# Nanobody variants against extracellular matrix protein 1

The target was extracellular matrix protein 1 from Cypriniformes, possibly a single domain of it: MVWTSTILSILILQFISLGGGQNTDPDVLLKSSFPPAQPSLMNLNAICLHGSGRARYPASIFPPSGYAYARRAGNAVNRLEAWFSQCCNEDVARGNGEILCCAKQAWEAALSQFCTEEFSTMTMPHECCERRGEDRWNCFTTQAPNPYYKSLPGNLAPVVPADRIFTWDPNTC

The starting nanobody, numbered sequentially along its chain, was: DVQLQASGGGSVQAGGSLRLSCVASQNVSDFKSVGWYRQVPGSQRERVALIKDDKITYAGSVEGRFTISRDNAKNSIYLQMNNLKPEDSAVYYCRAREGLIYWGQGTQVTVSS

Backbone model:
């Protein structure tokens, strides 16, 4: 069980590291990470502590063309992880309630940006993006493959800077 | 759940010394960062000293006078405060962080001129 997950994780990381330009199905690469889980008190410790061990999806792992959905989903993960790092920063929040509030707003912002990008294409958008309000968030939450934000053992994710500025409103917490 | 118990506060004359202690209910070496903060009524809590990834930083107003340390065998974090000044009077709080932040209860330090 645990050792089989470790072996698979190592092989996936090795393929990513060795496979610049390899023809790997990007939708398979994202199945373990997208959509990202809604932040909660149950996963917040892992969000802040284990971010460097979770996957990132730099543009270089995708073929030059095609796979537009996988790129958008990967970008959402990259943005969210960068914004989690911002929320978890030693100098930003004084307490866990503020960290959680920041993380929830980051999660909604990353998925809202993803949905904006989904609607800007000629193809059918992600099914959750067609829902409104809490139904949208519940849809993403129920599809999240990693609800506890577990890291891949031995993984050290590449730094992928956010391509968007993120700010959050502590007054809406 | 992590518990932190701060102690060692008290009253002292200017130029004196105090040593604050903070005992954690879990292994101190597991925290990403540990530190001491202080607060004067009506002000925000300010960082005094921090150990993060084995790097130590101090607020400028205390550098050279205060020393933070930890003792993993005793699950304890210390703040040695030397050459105390009246402006060091505050409630001092220890803080530990893994992913989440944990605060100790405050301990009062009063420095009289």

None of these binders was made or tested, so every structure and binding effect here is a prediction.

## Arginine for Lys52, methionine for Arg97, tyrosine for Glu98

The first variant put arginine in place of Lys52 in CDR2, and methionine in place of Arg97 and tyrosine in place of Glu98 in CDR3. On the target, Lys52 had rested against Glu90, Arg97 had hydrogen-bonded to the Cys88 backbone, and Glu98 had leaned on Asn45. The variant was predicted to outperform the start by a wide margin and became the working design.

Arg52 formed salt bridges with the target's Glu90 and Asp91, and Met97 lay along Cys88, Asn89 and Glu90 in the same loop. Tyr98 covered the target's helical Leu49 and hydrogen-bonded through its backbone to Asn45. The binder's Tyr102 also gained a hydrogen bond to Asn45, while its Gly99 and Leu100 lost their backbone bonds there. Charge pairing and added nonpolar contact probably helped, though no single replacement could be credited.

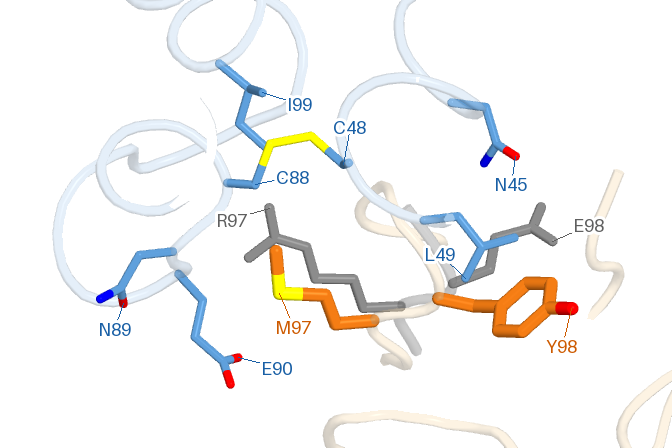
Methionine at 97 and tyrosine at 98, with old side chains gray, new ones orange, and target residues, including Asn45, Leu49 and Glu90, blue. Only one of the repeated predictions is pictured each time, with dashes for its possible hydrogen bonds; only those that persist from model to model count as bonds in the text.

## Methionine for Arg52, tyrosine for Arg95, phenylalanine for Leu100

This variant had methionine in place of Arg52, tyrosine in place of Arg95 and phenylalanine in place of Leu100. Both arginines had paired with the target's Glu90, and Arg52 also with Asp91, while Leu100 had nestled against the target's Leu44, Asn45, Asn96 and Ile99. Modeling suggested a large loss of affinity relative to the working design. No reliable pose emerged, so lost charge and altered packing were both suspects.

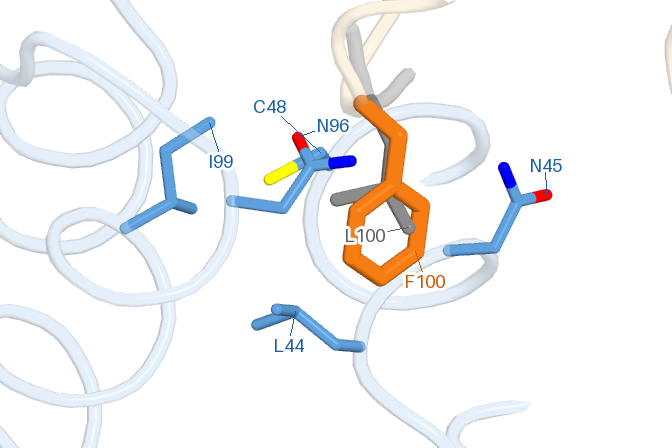
Phenylalanine at 100, overlaid on the earlier pose near the target's Leu44, Asn96 and Ile99.

## Phenylalanine for Leu100

Here phenylalanine went in place of Leu100 alone, changing the CDR3 side chain seated on the target's helices around Leu44 and Ile99. The model suggested that this severely hindered recognition, and it could not place the binder with confidence. Both residues are hydrophobic, so shape was the likelier problem: a broad, rigid ring may not fit where branched leucine did.

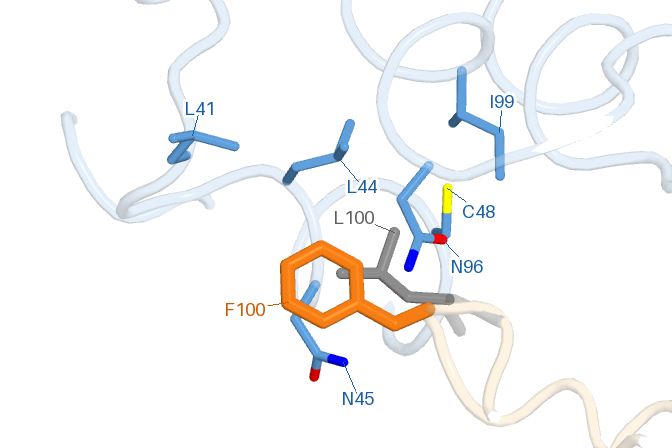
Phenylalanine at 100 beside the target's Leu44, Asn45, Asn96 and Ile99.

## Serine for Gly99

Serine in place of Gly99 added a small side chain where CDR3 had only grazed the target's Asn45, Cys48 and Leu49. It was likely a major setback, with no dependable binding geometry. The old contacts were too slight to explain this. Glycine may have allowed a backbone turn or a close approach that other residues find difficult.

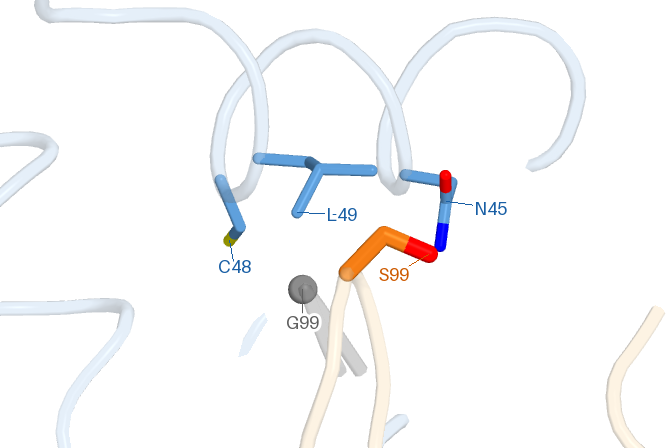
Serine at 99, overlaid on the earlier pose by the target's Asn45, Cys48 and Leu49.

## Valine for Ile101

The binder's Ile101 had packed against the target's Gly95 and Ile99, with a backbone hydrogen bond to Asn96. With valine in place of Ile101, the binder was predicted to fall far short of the working design, and its position was uncertain. Valine keeps the branching but is one carbon shorter, so it may have failed to reach that surface.

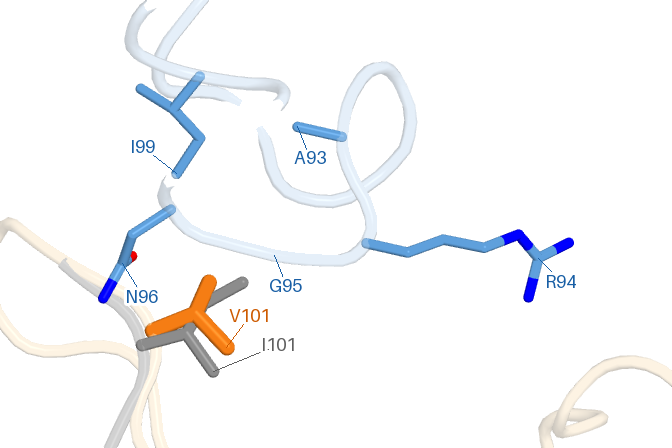
Valine at 101 near the target's Gly95, Asn96 and Ile99.

## Aspartate for Arg52, phenylalanine for Leu100, glutamine for Tyr102

Aspartate in place of Arg52 came with phenylalanine in place of Leu100 and glutamine in place of Tyr102. The old residues had met, respectively, the target's acidic loop, its helical patch around Leu44, and Asn45. Modeled affinity dropped sharply, and no convincing complex formed. Aspartate could have repelled the target's Glu90 and Asp91, but Phe100 had been damaging by itself, so the other replacements could not be judged.

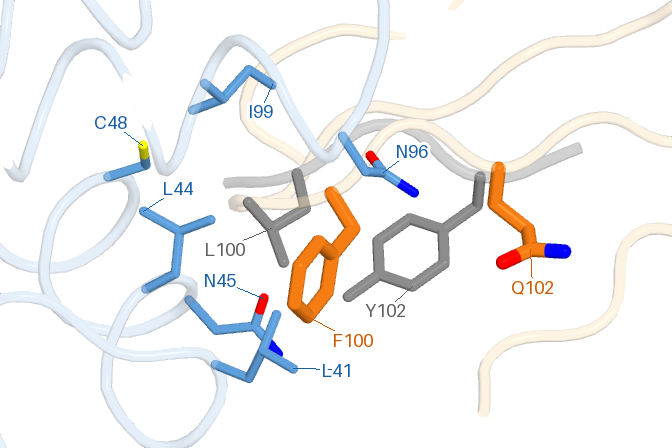
Phenylalanine at 100 and glutamine at 102 near the target's Leu44, Asn45 and Ile99.

## Histidine for Arg52

Histidine in place of Arg52 changed only the CDR2 residue that had bridged to the target's Glu90 and Asp91. In the model, recognition suffered greatly and the pose was unresolved. Histidine is shorter and mostly uncharged at neutral pH, so it probably could not sustain those salt bridges.

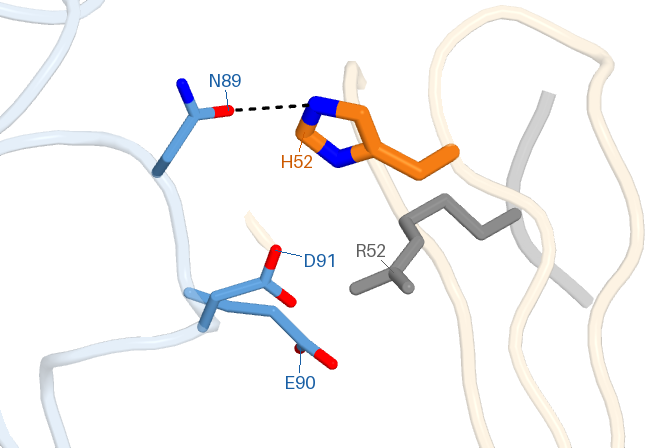
Histidine at 52 near the target's Asn89, Glu90 and Asp91.

## Histidine for Arg95, alanine for Tyr98, phenylalanine for Leu100

This variant carried histidine in place of Arg95, alanine in place of Tyr98 and phenylalanine in place of Leu100. These positions had held the target's Glu90, its Asn45 and Leu49, and its Leu44 patch, respectively. The combination was likely a large step backward and gave no trustworthy pose. Losing a charge and a ring may have hurt, but Phe100 again obscured their effects.

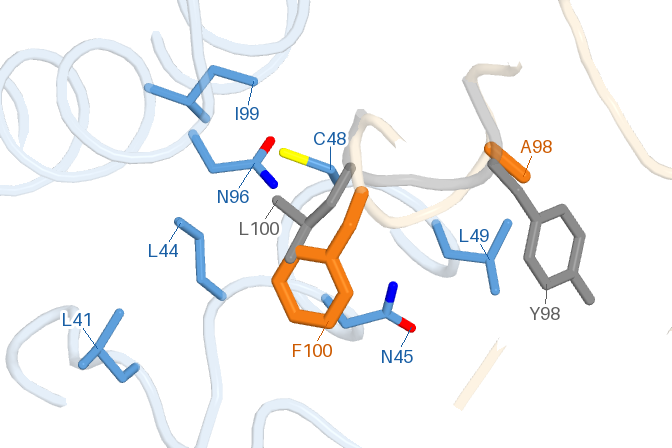
Alanine at 98 and phenylalanine at 100, overlaid on the earlier pose near the target's Leu44, Asn45 and Leu49.

## Asparagine for Tyr98

Asparagine in place of Tyr98 altered the residue that had covered the target's Leu49 and bonded through its backbone to Asn45. The binder was predicted to underperform the working design badly, and could not be positioned reliably. Asparagine could in principle make the same backbone bond, which pointed to lost ring packing as the probable cause.

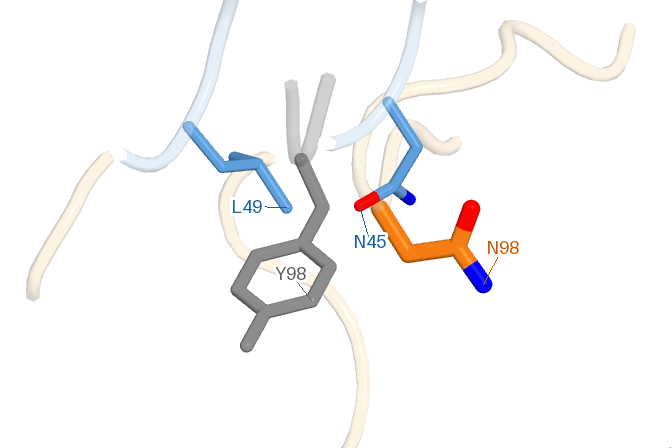
Asparagine at 98 beside the target's Asn45 and Leu49.

## Asparagine for Gly99

Asparagine went in place of Gly99, which had lightly brushed the target's Asn45, Cys48 and Leu49. Modeling suggested that the binder lost affinity, so the working design stayed unchanged.

Asn99 hydrogen-bonded to the target's Asn45, including its backbone, and packed against Cys48 and Leu49. However, the binder's Met97 lost contact with the target's Cys88 and Asn89, so the new bonds may have come at the price of shifting CDR3. Asparagine adopts glycine-like backbone angles more readily than most residues, which might explain why it cost less than the smaller serine.

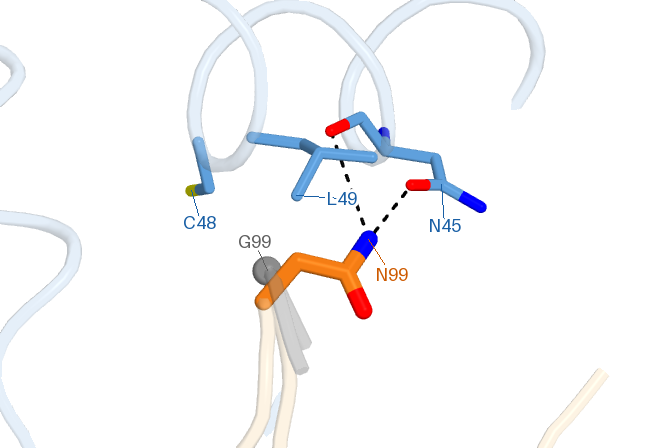
Asparagine at 99 against the target's Asn45, Cys48 and Leu49.

## Tyrosine for Lys32, histidine for Ser33, tyrosine for Met97

Tyrosine in place of Lys32 and histidine in place of Ser33 changed CDR1, alongside tyrosine in place of Met97 in CDR3. Lys32 had hydrogen-bonded to the target's Cys88 backbone and Ser33 to Glu90, while Met97 had lain along that loop. The model suggested much poorer recognition and offered no credible pose. The added rings may have crowded the loop, but their effects could not be separated.

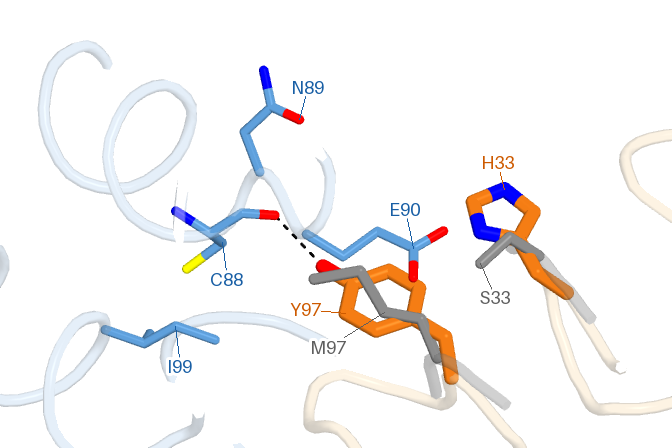
Histidine at 33 and tyrosine at 97 near the target's Cys88, Asn89 and Glu90.

## Glycine for Tyr98, phenylalanine for Gly99, histidine for Leu100

Next came glycine in place of Tyr98, phenylalanine in place of Gly99 and histidine in place of Leu100, rewriting the stretch that had faced the target's Leu44, Asn45 and Leu49. This was likely a severe setback, and the binding mode was uncertain. Stripping one ring, filling the glycine position and making a hydrophobic contact more polar could each have contributed.

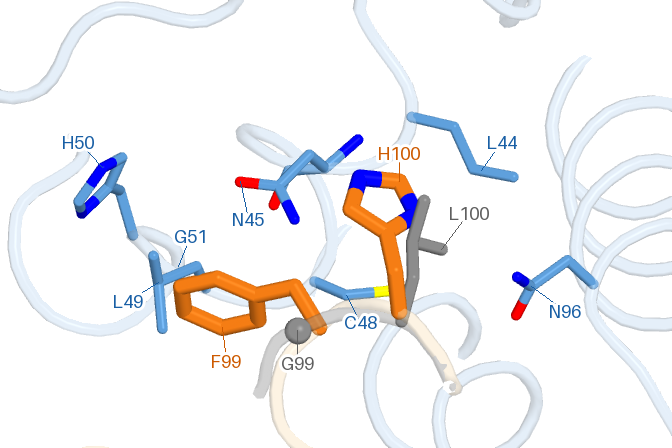
Phenylalanine at 99 and histidine at 100, overlaid on the earlier pose near the target's Leu44, Cys48 and Leu49.

## Asparagine for Arg95, valine for Gly99, histidine for Ile101

This variant combined asparagine in place of Arg95, valine in place of Gly99 and histidine in place of Ile101. The arginine had paired with the target's Glu90, the glycine had skimmed its helix near Cys48, and the isoleucine had rested on its Gly95 and Ile99. Predicted performance fell well below the working design, without a settled pose. Charge, backbone freedom and packing all changed, so the cause remained open.

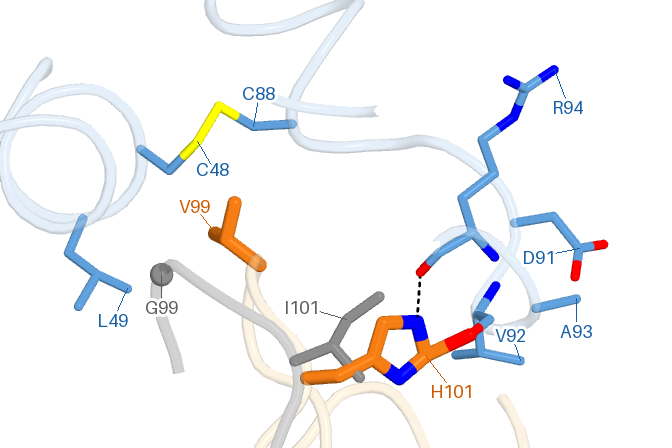
Valine at 99 and histidine at 101, with target residues including Cys48, Leu49 and Asp91.

## Tyrosine for Arg52

Tyrosine in place of Arg52 set a neutral aromatic side chain where arginine had engaged the target's Glu90 and Asp91. Modeling indicated a steep loss of affinity and left the binder's placement in doubt. As with histidine, the ability to donate a hydrogen bond seemed a poor substitute for a long, positively charged side chain.

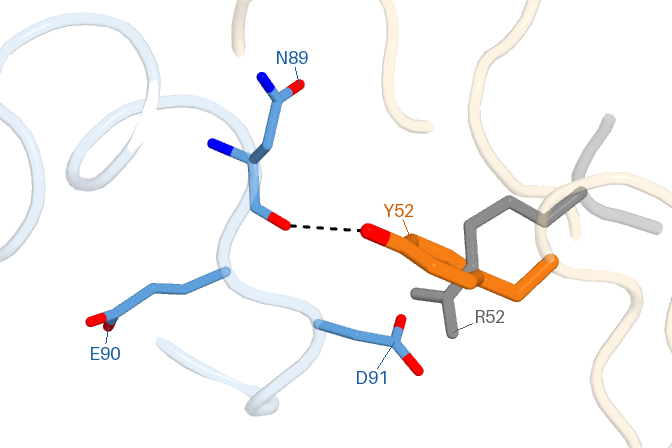
Tyrosine at 52 near the target's Asn89, Glu90 and Asp91.

## Arginine for Leu50

Arginine in place of Leu50 changed a CDR2 residue that had made only glancing contact with the target's Glu90. The model suggested that this enhanced recognition, and the variant became the working design.

Arg50 formed salt bridges with the target's Glu90 and Asp91, while the binder's Arg52 now paired with Glu90 alone. The gain probably came from turning an underused hydrophobic position into another positive partner for the acidic loop.

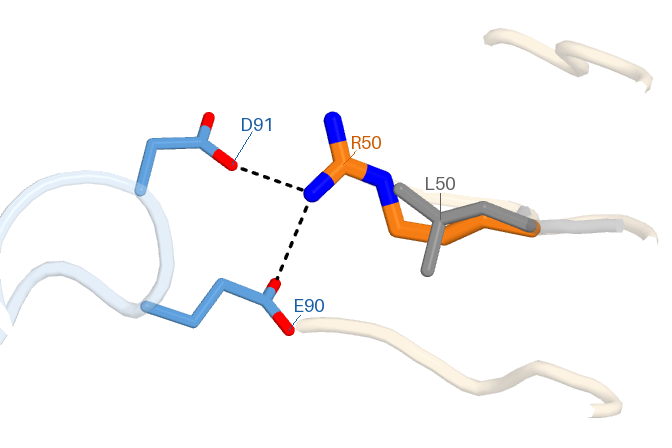
Arginine at 50 beside the target's Glu90 and Asp91.

## Leucine for Gly99

With Arg50 retained, leucine went in place of Gly99, still only in faint contact with the target's Asn45, Cys48 and Leu49. The replacement was likely a major step down, and no dependable pose was found. Matching the target's hydrophobic Leu49 apparently could not make up for losing glycine's flexibility or compactness.

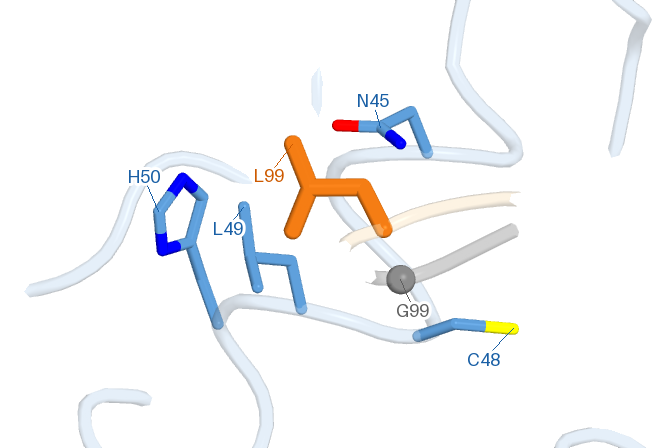
Leucine at 99, overlaid on the earlier pose by the target's Asn45, Cys48 and Leu49.

## Proline for Arg52, phenylalanine for Leu100, leucine for Ile101

Proline in place of Arg52 joined phenylalanine in place of Leu100 and leucine in place of Ile101. Arg52 had bridged to the target's Glu90, and the CDR3 pair had packed around its Asn96 and Ile99. The binder was predicted to trail the working design by far, with no clear binding geometry. Proline removed a charge and may have distorted CDR2, though Phe100 could have accounted for the loss.

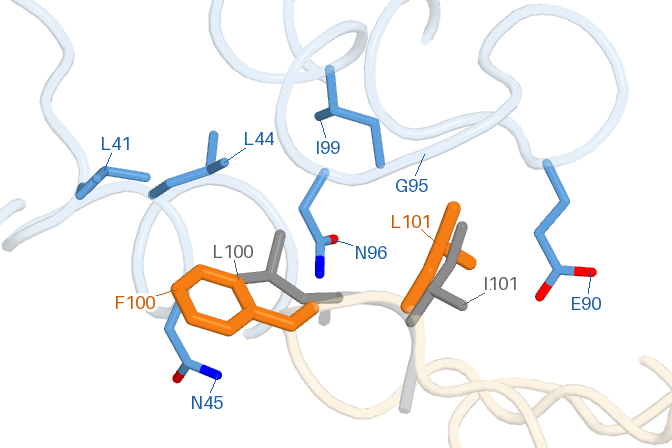
Phenylalanine at 100 and leucine at 101 near the target's Leu44, Asn96 and Ile99.

## Asparagine for Ser33, tyrosine for Arg52, proline for Tyr98

This variant had asparagine in place of Ser33, tyrosine in place of Arg52 and proline in place of Tyr98. Ser33 and Arg52 had both held the target's Glu90, and Tyr98 had contacted its Asn45 and Leu49. Computed affinity fell heavily, and the pose was unreliable. Tyr52 had already fared poorly alone, and proline, which lacks both an aromatic ring and a backbone NH, may have added to the damage.

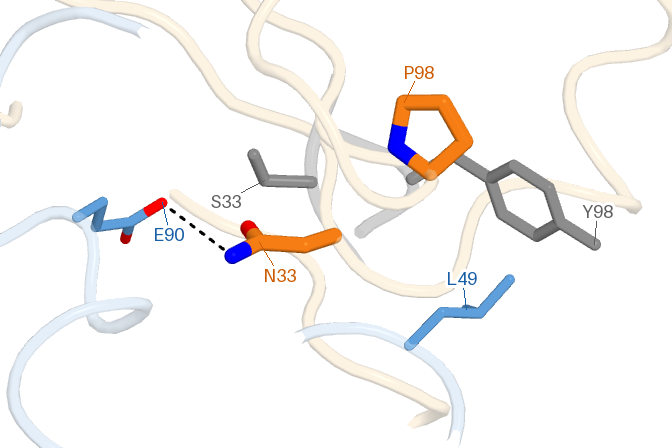
Asparagine at 33 and proline at 98 near the target's Glu90 and Leu49.

## What the predictions favored against this target

The best design carried Arg50, Arg52, Met97 and Tyr98. It was predicted to bind far better than the start, though its interface was modeled with only moderate confidence.

Its sequence was: DVQLQASGGGSVQAGGSLRLSCVASQNVSDFKSVGWYRQVPGSQRERVARIRDDKITYAGSVEGRFTISRDNAKNSIYLQMNNLKPEDSAVYYCRAMYGLIYWGQGTQVTVSS

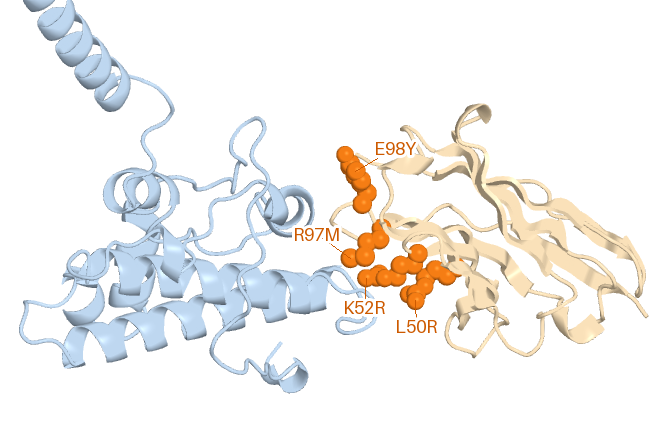
The final complex, with the target pale blue, the binder pale orange, and side chains that differ from the start as orange spheres.

At the target's acidic loop, the predictions favored long, positive side chains. The binder's Arg50, Arg52 and Arg95 converged on Glu90, its Ser33 added a hydrogen bond there, and its Arg50 and framework Arg47 paired with Asp91. Single replacements supported arginine at 50 and 52, whereas 33 and 95 were only changed in combinations and 47 never was.

Beside those charges, the predictions favored closely fitted nonpolar side chains in CDR3: methionine at 97 along the target's Cys88 and Glu90, tyrosine at 98 over Leu49, leucine at 100 against Leu44 and Ile99, and isoleucine at 101 on Gly95 and Ile99. The binder's Tyr102 and Tyr98 backbone hydrogen-bonded to the target's Asn45, and its Ile101 backbone to Asn96.

The predictions argued against neutral rings at binder position 52, a small polar residue at 98, an aromatic ring at 100 and a shorter side chain at 101. At 99 they favored glycine over everything tried, even a residue that made new contacts.